# Mutating an antibody against an ArsR-type helix-turn-helix protein

The starting design is an antibody Fv that sits across the helices and connecting loops of an ArsR-type helix-turn-helix protein from the Terrabacteria group. Nothing here has been made or tested in a lab: structures and binding effects are all predictions.

Target: MPKALPVLDDISPICCAPLASTPDFPVEDAVRLAIRLKALADPTRLRLIAFMRSRPDQQACTRELAPVVGLSEPTVSHHLKTLEKAGLVSKERRGMSVHYTVETNAIRAMGVAIQLEDVGQIDSRSCRT

Starting design: VH: QVQLVQSGAEVKKPGSSVKVSCKASGYIFEFYNIHWVRQAPGQGLEWIGYIYISLGITEYNQKFKDKATITADESTNTAYMELSSLRSEDTAVYYCARSLGYFDYWGQGTLVTVSS VL: DIQMTQSPSTLSASVGDRVTITCSASSSVYYVHWYQQKPGKAPKLLIYTTSKLQSGVPARFSGSGSGTEFTLTISSLQPDDFATYYCHQVNNGVNTFGQGTKVEVK

Backbone model:
Amino acid sequence: MPKALPVLDDISPICCAPLASTPDFPVEDAVRLAIRLKALADPTRLRLIAFMRSRPDQQACTRELAPVVGLSEPTVSHHLKTLEKAGLVSKERRGMSVHYTVETNAIRAMGVAIQLEDVGQIDSRSCRT
Amino acid sequence: QVQLVQSGAEVKKPGSSVKVSCKASGYIFEFYNIHWVRQAPGQGLEWIGYIYISLGITEYNQKFKDKATITADESTNTAYMELSSLRSEDTAVYYCARSLGYFDYWGQGTLVTVSS
Amino acid sequence: DIQMTQSPSTLSASVGDRVTITCSASSSVYYVHWYQQKPGKAPKLLIYTTSKLQSGVPARFSGSGSGTEFTLTISSLQPDDFATYYCHQVNNGVNTFGQGTKVEVK
Repeated sequence: MPKALPVLDDISPICCAPLASTPDFPVEDAVRLAIRLKALADPTRLRLIAFMRSRPDQQACTRELAPVVGLSEPTVSHHLKTLEKAGLVSKERRGMSVHYTVETNAIRAMGVAIQLEDVGQIDSRSCRT
Repeated sequence: QVQLVQSGAEVKKPGSSVKVSCKASGYIFEFYNIHWVRQAPGQGLEWIGYIYISLGITEYNQKFKDKATITADESTNTAYMELSSLRSEDTAVYYCARSLGYFDYWGQGTLVTVSS
Repeated sequence: DIQMTQSPSTLSASVGDRVTITCSASSSVYYVHWYQQKPGKAPKLLIYTTSKLQSGVPARFSGSGSGTEFTLTISSLQPDDFATYYCHQVNNGVNTFGQGTKVEVK
């Protein structure tokens, strides 16, 4: 059985400064970032996100997504559930179909968090060699 | 270099079973699906089924649902297909192939001959 | 299940010829993939997602089509191109191949 990812209770965007600019990166933020990174660490889930991002309304149902990745709708639904539990997509029922939308702010926050930008002056308490 | 290396040729009697292996190397095994495709002598390609390795999900061509069982072992990077209740019409070359929607790398094939 | 029918089943051609192979689906499909197979060898991917050329495949190969009709074209046949060609589609996880088209020396 694949290992299930934890469900994030708070799916609001995690606003993280780049890892290099926050020397005391909070443990809670590190855990949230790691959960989201684990949910994206699959080629199929990355391709699903990319396809949804390319659409004008940034959303799709499983019928539209299945041909993109060459899988059945139940298998695509499984991937979307993994992304939803990590707060990277949301779903909305529209009549008899379920539409998935990319959580753009969550993905953007991940991008900001993993940037490695030069930090100006470093704390004077650093170890010297 | 991506490689899929299959187990050797098999000669089987009708009613028996066979298990073919497909050892993967040169890539991250659980990132791809493994499909099985057969080709009877002088015939075309026929899809059997696949395993989505990271999810442990299998799907089969309806024709093979009671004939084939597909498994994988992530610790050895090896996929397996077991065929049961073999008949002479199961004589074919059996291929494994990796996929993320299309089959970009294939094993060398395993000839399974079923004769009395 | 969707049936994929290739035409012709066999095609005789000479080096330098333009070769076109057609794959017809029994109902609409989204994408078709094309494979080349030589005797005693595993198939080799040529074209994926209808028109995209796999890395290392010569530019003389091209694919096109939509709906129920798809084509593989070899603009100028080379000696290495005598082989059997298969189309392939996926619909809701179910994979289907065409019956194959053998391209042989005239």

Numbering is sequential along each chain. Antibody residues are marked heavy or light, and the rest belong to the target.

Heavy Y52 hydrogen-bonds to D42, T44 and H79, while heavy L55 lies against P2, H78 and H79. Heavy F31 meets P43, and the backbone of heavy L100 bonds to R47. Light Y30 and Y31 rest on P67, and CDR-L3 follows the target's G70–S72 loop. This design is the current lead until a variant outranks it.

## Light V90→I

Does light V90→I help or hurt? Neither, by prediction, so valine stays. Both side chains lean on G70 from CDR-L3, and isoleucine's extra carbon finds no new partner.

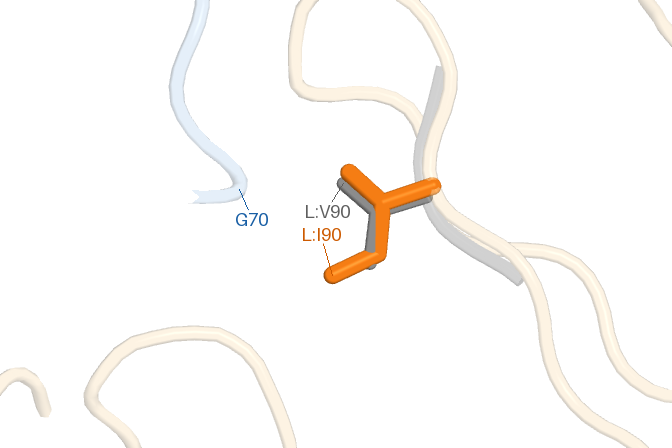
Light V90→I beside G70, with the old side chain gray, the new one orange and target residues blue. Each close-up shows one of several predicted models, with close polar atoms joined by dashes; the text follows the consensus of the predictions, so the two can differ.

## Heavy N33→Q

Is heavy N33→Q expected to raise affinity? Yes, and this variant becomes the current lead. The CDR-H1 asparagine only grazes L71. Glutamine carries the same amide one carbon farther out, which seems to be the reach needed to hydrogen-bond to the V69 backbone and settle against L71.

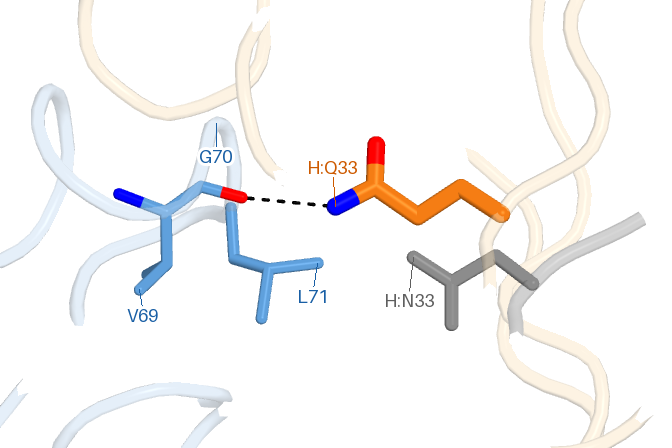
Heavy N33→Q with V69, G70 and L71.

## Heavy Y102→E

Is heavy Y102→E enhancing, neutral or detrimental? Detrimental to predicted binding, so it is dropped. The tyrosine brushes R47, and although glutamate could in principle pair with arginine, it makes no lasting contact. The ring may help support CDR-H3, but the contacts alone don't explain the loss.

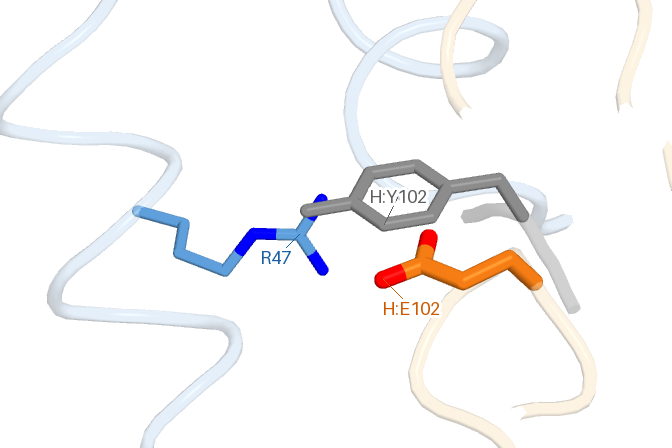
Heavy Y102→E near R47.

## Heavy L55→R, heavy I57→R and light N92→S

Do these mutations improve binding? No, they are predicted to make it much worse, and none is kept. In CDR-H2, heavy R55 adds a hydrogen bond to H78, and heavy R57 trades packing against T75 for a hydrogen bond. Light S92 keeps the bond to the E73 backbone but lets go of S72. Neighboring positive charges may be costly here, though no single mutation can be blamed.

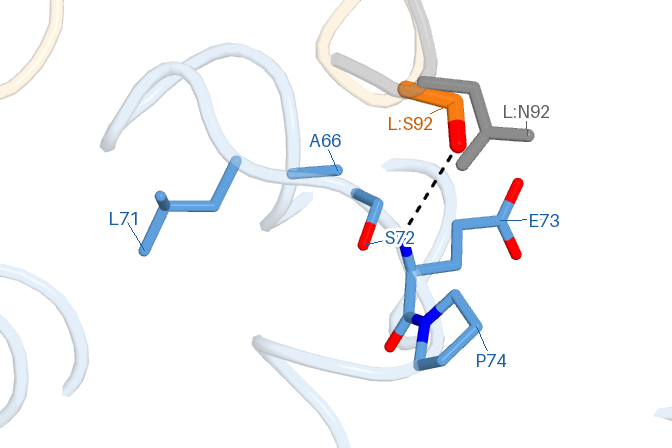
Light N92→S with A66 and L71 through P74.

## Heavy L55→W, light Y30→F and light K52→N

Is there any binding penalty from this trio? None; the prediction is a bonus, and all three enter the current lead.

In the previous lead, heavy L55 rests on H78. Tryptophan spreads across M1, P2, T75, H78 and H79, and its backbone bonds to that of M1. Light F30 adds R63 to the tyrosine's contacts with E64 and P67, and light Y31 picks up F51. Light position 52, in CDR-L2, stays clear of the target either way. The broad tryptophan ring is a plausible source of the gain, but this variant doesn't isolate it.

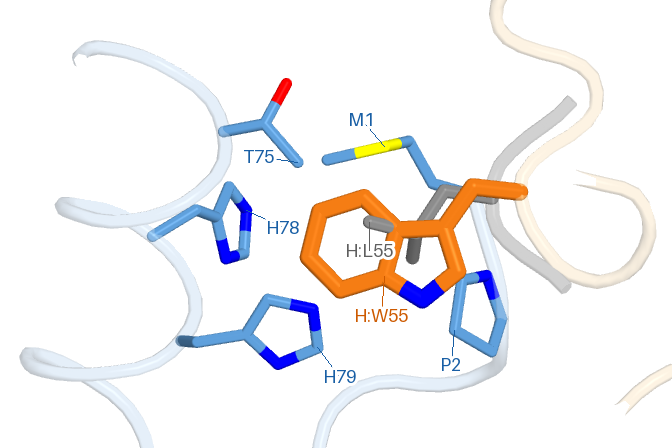
Heavy L55→W with M1, P2, T75, H78 and H79.

## Heavy Y52→F

Does binding survive heavy Y52→F intact? No, it weakens sharply in the model, and tyrosine stays. Phenylalanine still touches L71 and H79, but loses T75 and the hydrogen bonds to T44 and H79. Light Y31 also leaves F51. Since only a hydroxyl is removed, that group probably anchors the ring among its polar neighbors.

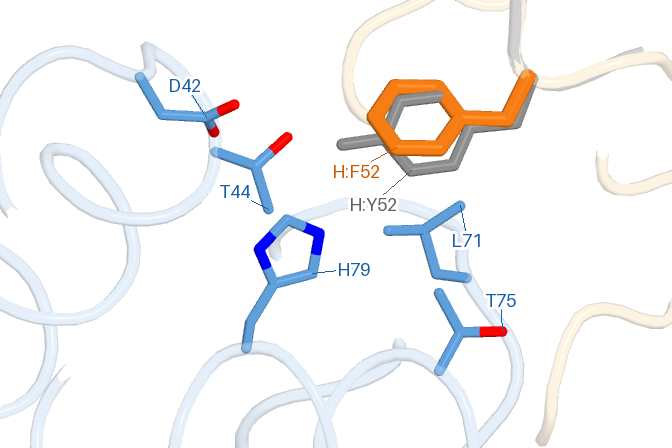
Heavy Y52→F with D42, T44, L71, T75 and H79.

## Light F30→L

Does light F30→L hurt or help? The prediction says neither, and phenylalanine is retained. Leucine holds P67 while giving up R63 and E64, suggesting that those extra CDR-L1 contacts add little.

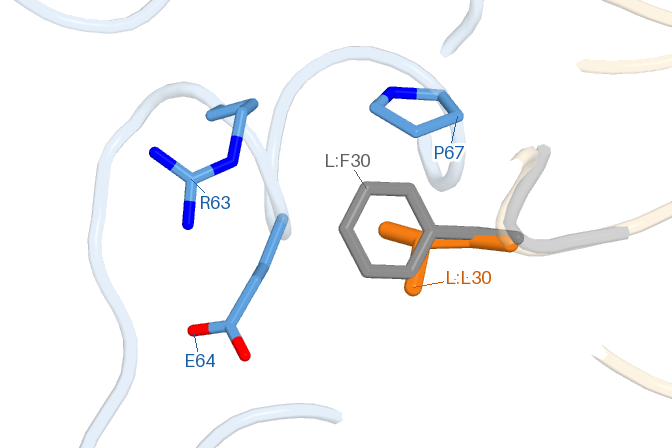
Light F30→L with R63, E64 and P67.

## Heavy Y52→G

Should we expect higher affinity from heavy Y52→G? No, a decrease is expected, and the lead stands. Glycine gives up all the tyrosine's contacts. Heavy Q33 also loses V69 and L71, and heavy W55 its bond to M1.

New contacts form from heavy S54 to D42, heavy I57 to H78 and heavy E59 to S72. That rearrangement may be why the loss is milder than with phenylalanine.

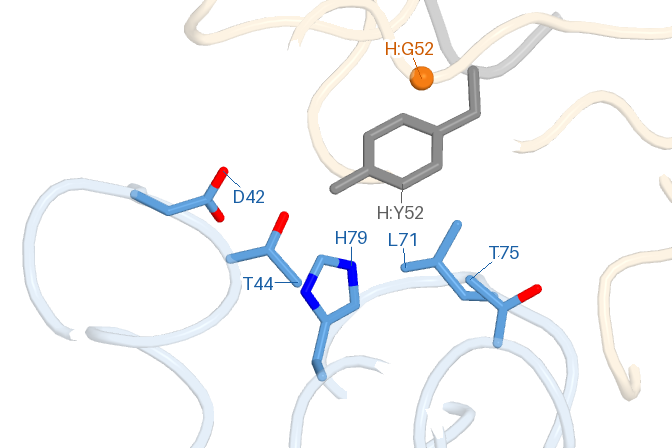
Heavy Y52→G with D42, T44, L71, T75 and H79.

## Heavy Y52→D

How does heavy Y52→D rate: enhancing, neutral or detrimental? Strongly detrimental in the model, so it is discarded. Aspartate can accept hydrogen bonds, but it is short and only skims L71, T75 and H79. Heavy W55 gains a bond to H79 and heavy E59 one to S72, while contacts elsewhere with T75, R63 and F51 vanish. Polarity without tyrosine's reach and ring appears insufficient.

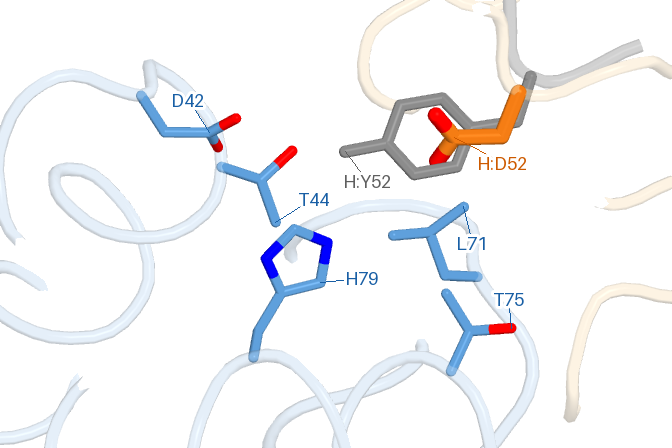
Heavy Y52→D with D42, T44, L71, T75 and H79.

## Light N92→Y

Does light N92→Y improve binding? No, predicted binding gets worse, and asparagine stays. The asparagine sits against S72 and bonds to the E73 backbone. Tyrosine instead bonds to R63 and lies against R63 and E73. The backbone bonds from light G93 to L71 and heavy W55 to M1 disappear, so the new contacts may come at the cost of CDR-L3's close fit.

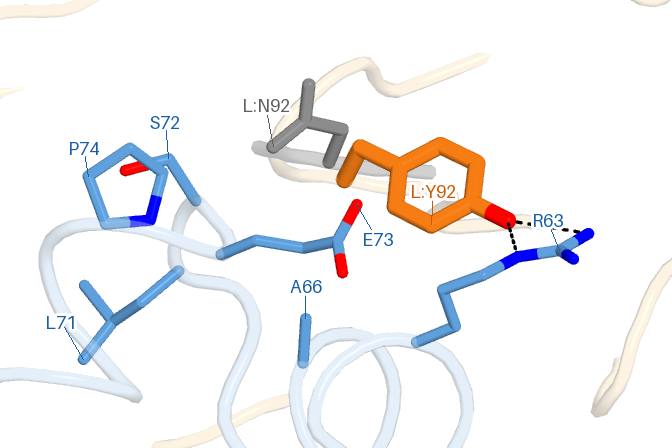
Light N92→Y with R63, A66 and L71 through P74.

## Light N92→P

Is there a penalty for light N92→P? Yes, one is predicted, and the lead is unchanged. Proline touches A66 and E73 but has no hydrogen-bond donor to offer the E73 backbone. The S72 contact goes, and light G93 again loses L71. Like tyrosine, it seems to disturb the pairing between the loops.

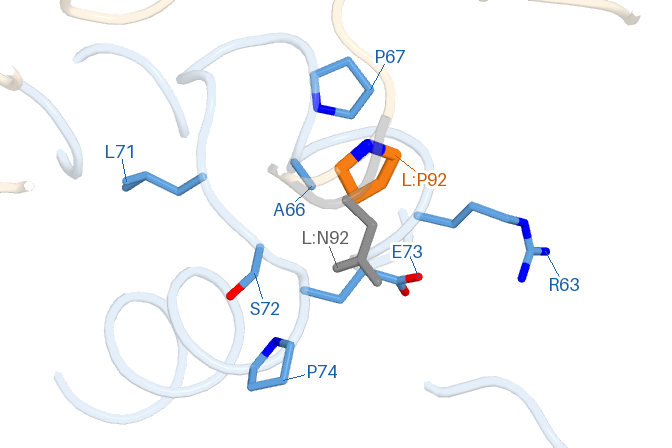
Light N92→P with R63, A66, P67 and L71 through P74.

## Light Y31→I

Does binding come through light Y31→I intact? Yes, and it is predicted to improve, making this the current lead. Isoleucine keeps P67 and V68 and drops F51. A compact, branched side chain may suit this nonpolar patch better than a long ring with a polar tip, though no new contact accounts for the gain.

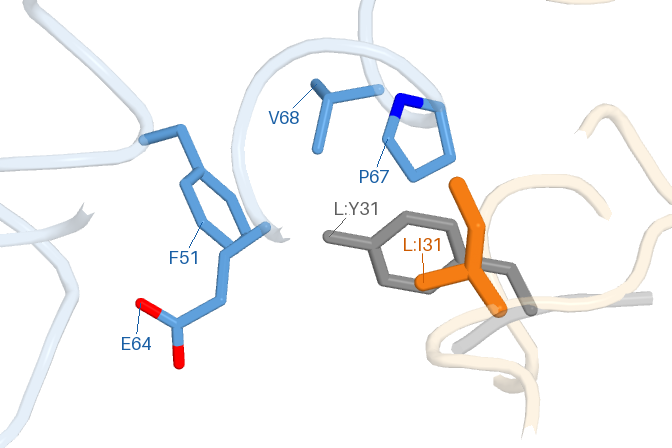
Light Y31→I with F51, E64, P67 and V68.

## Light N91→D

Does light N91→D help or hurt? Neither, as modelled, so it is not adopted. This CDR-L3 position has no persistent contact as either amide or acid, and the added charge finds no partner on the target.

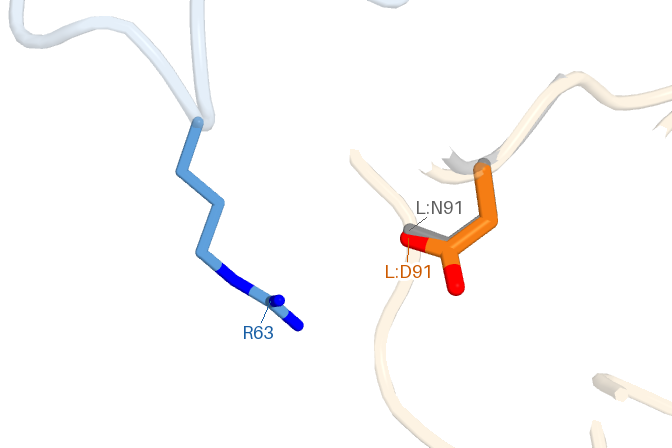
Light N91→D near R63.

## Heavy S54→T, heavy I57→F and heavy G101→S

Is this combination expected to increase affinity? No, a large decrease is expected, and it is set aside. Heavy T54 loses serine's faint touch on P2, and heavy F57, like isoleucine, only grazes T75. Heavy G101 skims R47 and P67 through G70, whereas serine bonds to R47 and presses on V69.

Heavy Y52 gains D42 and packing against H79, and heavy E59 bonds to S72. But heavy Y52 loses T44 and T75, and heavy Q33 its bond to V69. Added bulk may shift the heavy loops, though the culprit is unclear.

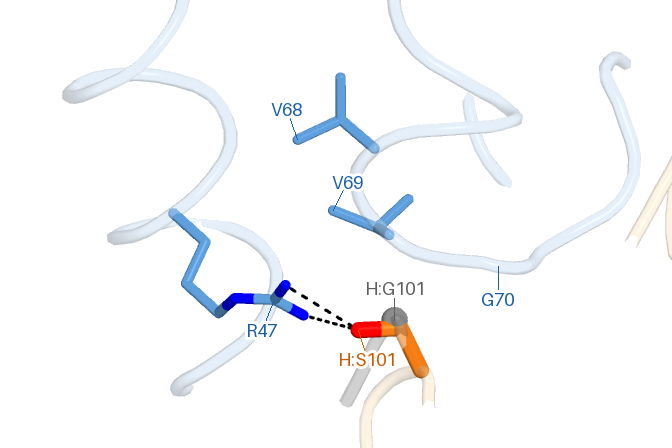
Heavy G101→S with R47, V68, V69 and G70.

## Heavy Y52→I, heavy S54→L and heavy L100→F

Are these mutations enhancing, neutral or detrimental? Predicted to be very detrimental, so the lead holds. Heavy F100 keeps leucine's P43 contact and backbone bond to R47, adding packing against T44, R47 and V69. Heavy L54 brushes D42 instead of P2. Heavy I52 retains only L71, which heavy Q33 loses. Given the earlier single mutations, removing the tyrosine probably contributes, and heavy F100 cannot be judged separately.

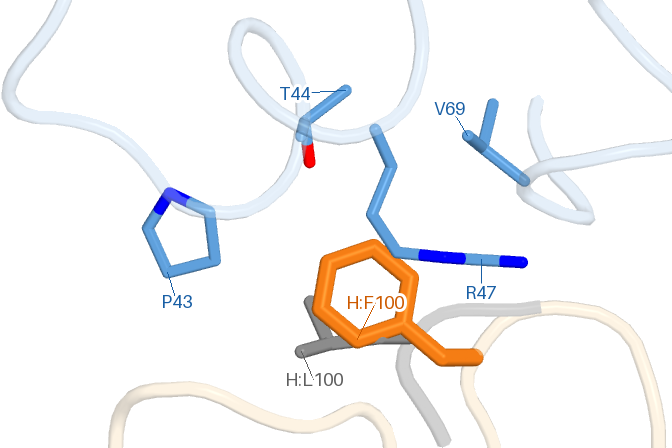
Heavy L100→F with P43, T44, R47 and V69.

## Heavy W55→I, light T49→Y and light N92→H

Does this set improve binding? No, modelled binding is far worse, and none is carried forward. Light T49 in CDR-L2 scarcely reaches R47, while tyrosine bonds to it and to the V68 backbone. However, heavy I55 keeps only P2 and H79, leaving T75 and H78. Light H92 loses asparagine's bond to E73, and light G93 its bond to L71.

Heavy Y52 shifts from T75 toward D42 and H79, and heavy E59 bonds to S72. The losses plausibly outweigh the gains, but their shares are unknown.

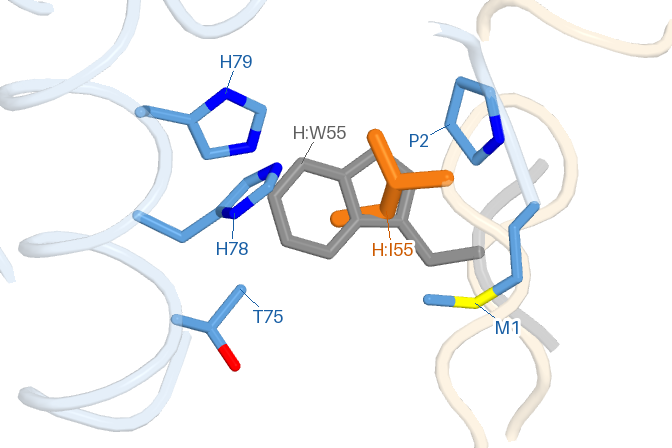
Heavy W55→I with M1, P2, T75, H78 and H79.

## What the target wants

The best design carries heavy N33→Q and L55→W with light Y30→F, K52→N and Y31→I. Its predicted binding is far better than the start's, and its interface is modelled with confidence.

Final design: VH: QVQLVQSGAEVKKPGSSVKVSCKASGYIFEFYQIHWVRQAPGQGLEWIGYIYISWGITEYNQKFKDKATITADESTNTAYMELSSLRSEDTAVYYCARSLGYFDYWGQGTLVTVSS VL: DIQMTQSPSTLSASVGDRVTITCSASSSVFIVHWYQQKPGKAPKLLIYTTSNLQSGVPARFSGSGSGTEFTLTISSLQPDDFATYYCHQVNNGVNTFGQGTKVEVK

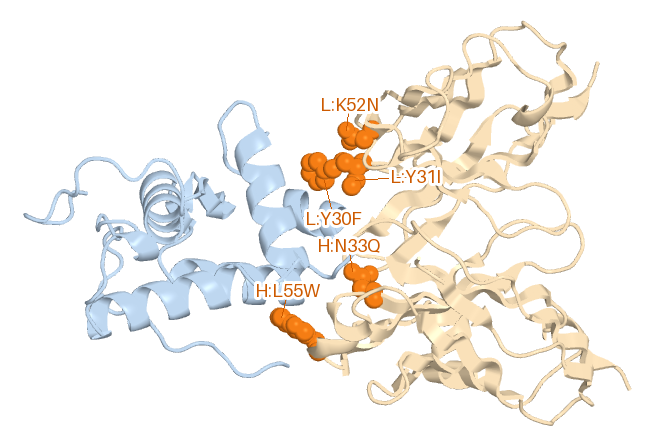
The final complex, with the target pale blue, the antibody pale orange and side chains that differ from the start as orange spheres.

The predictions favor a grip centered on L71 and its flanking helices. Heavy position 52 wants tyrosine, with its ring against L71 and T75 and its hydroxyl reaching T44 and H79. Heavy 33 favors glutamine's long amide for the V69 backbone, and light 92 favors asparagine for the E73 backbone, alongside light G93's bond to L71.

Around these, the models favor compact, nonpolar isoleucine at light 31 over P67 and V68. Broad tryptophan at heavy 55 covers P2, T75, H78 and H79, though its benefit is never isolated. Heavy F31 and L100 cover P43, and heavy Y50 meets L71. Light 30 and 90 tolerate the hydrophobic swaps tried, and light 91 tolerates an acid.

The predictions argue against replacing heavy Y52 or light N92, putting glutamate at heavy 102, and chasing new hydrogen bonds at the expense of those already holding the target's V69–E73 backbone.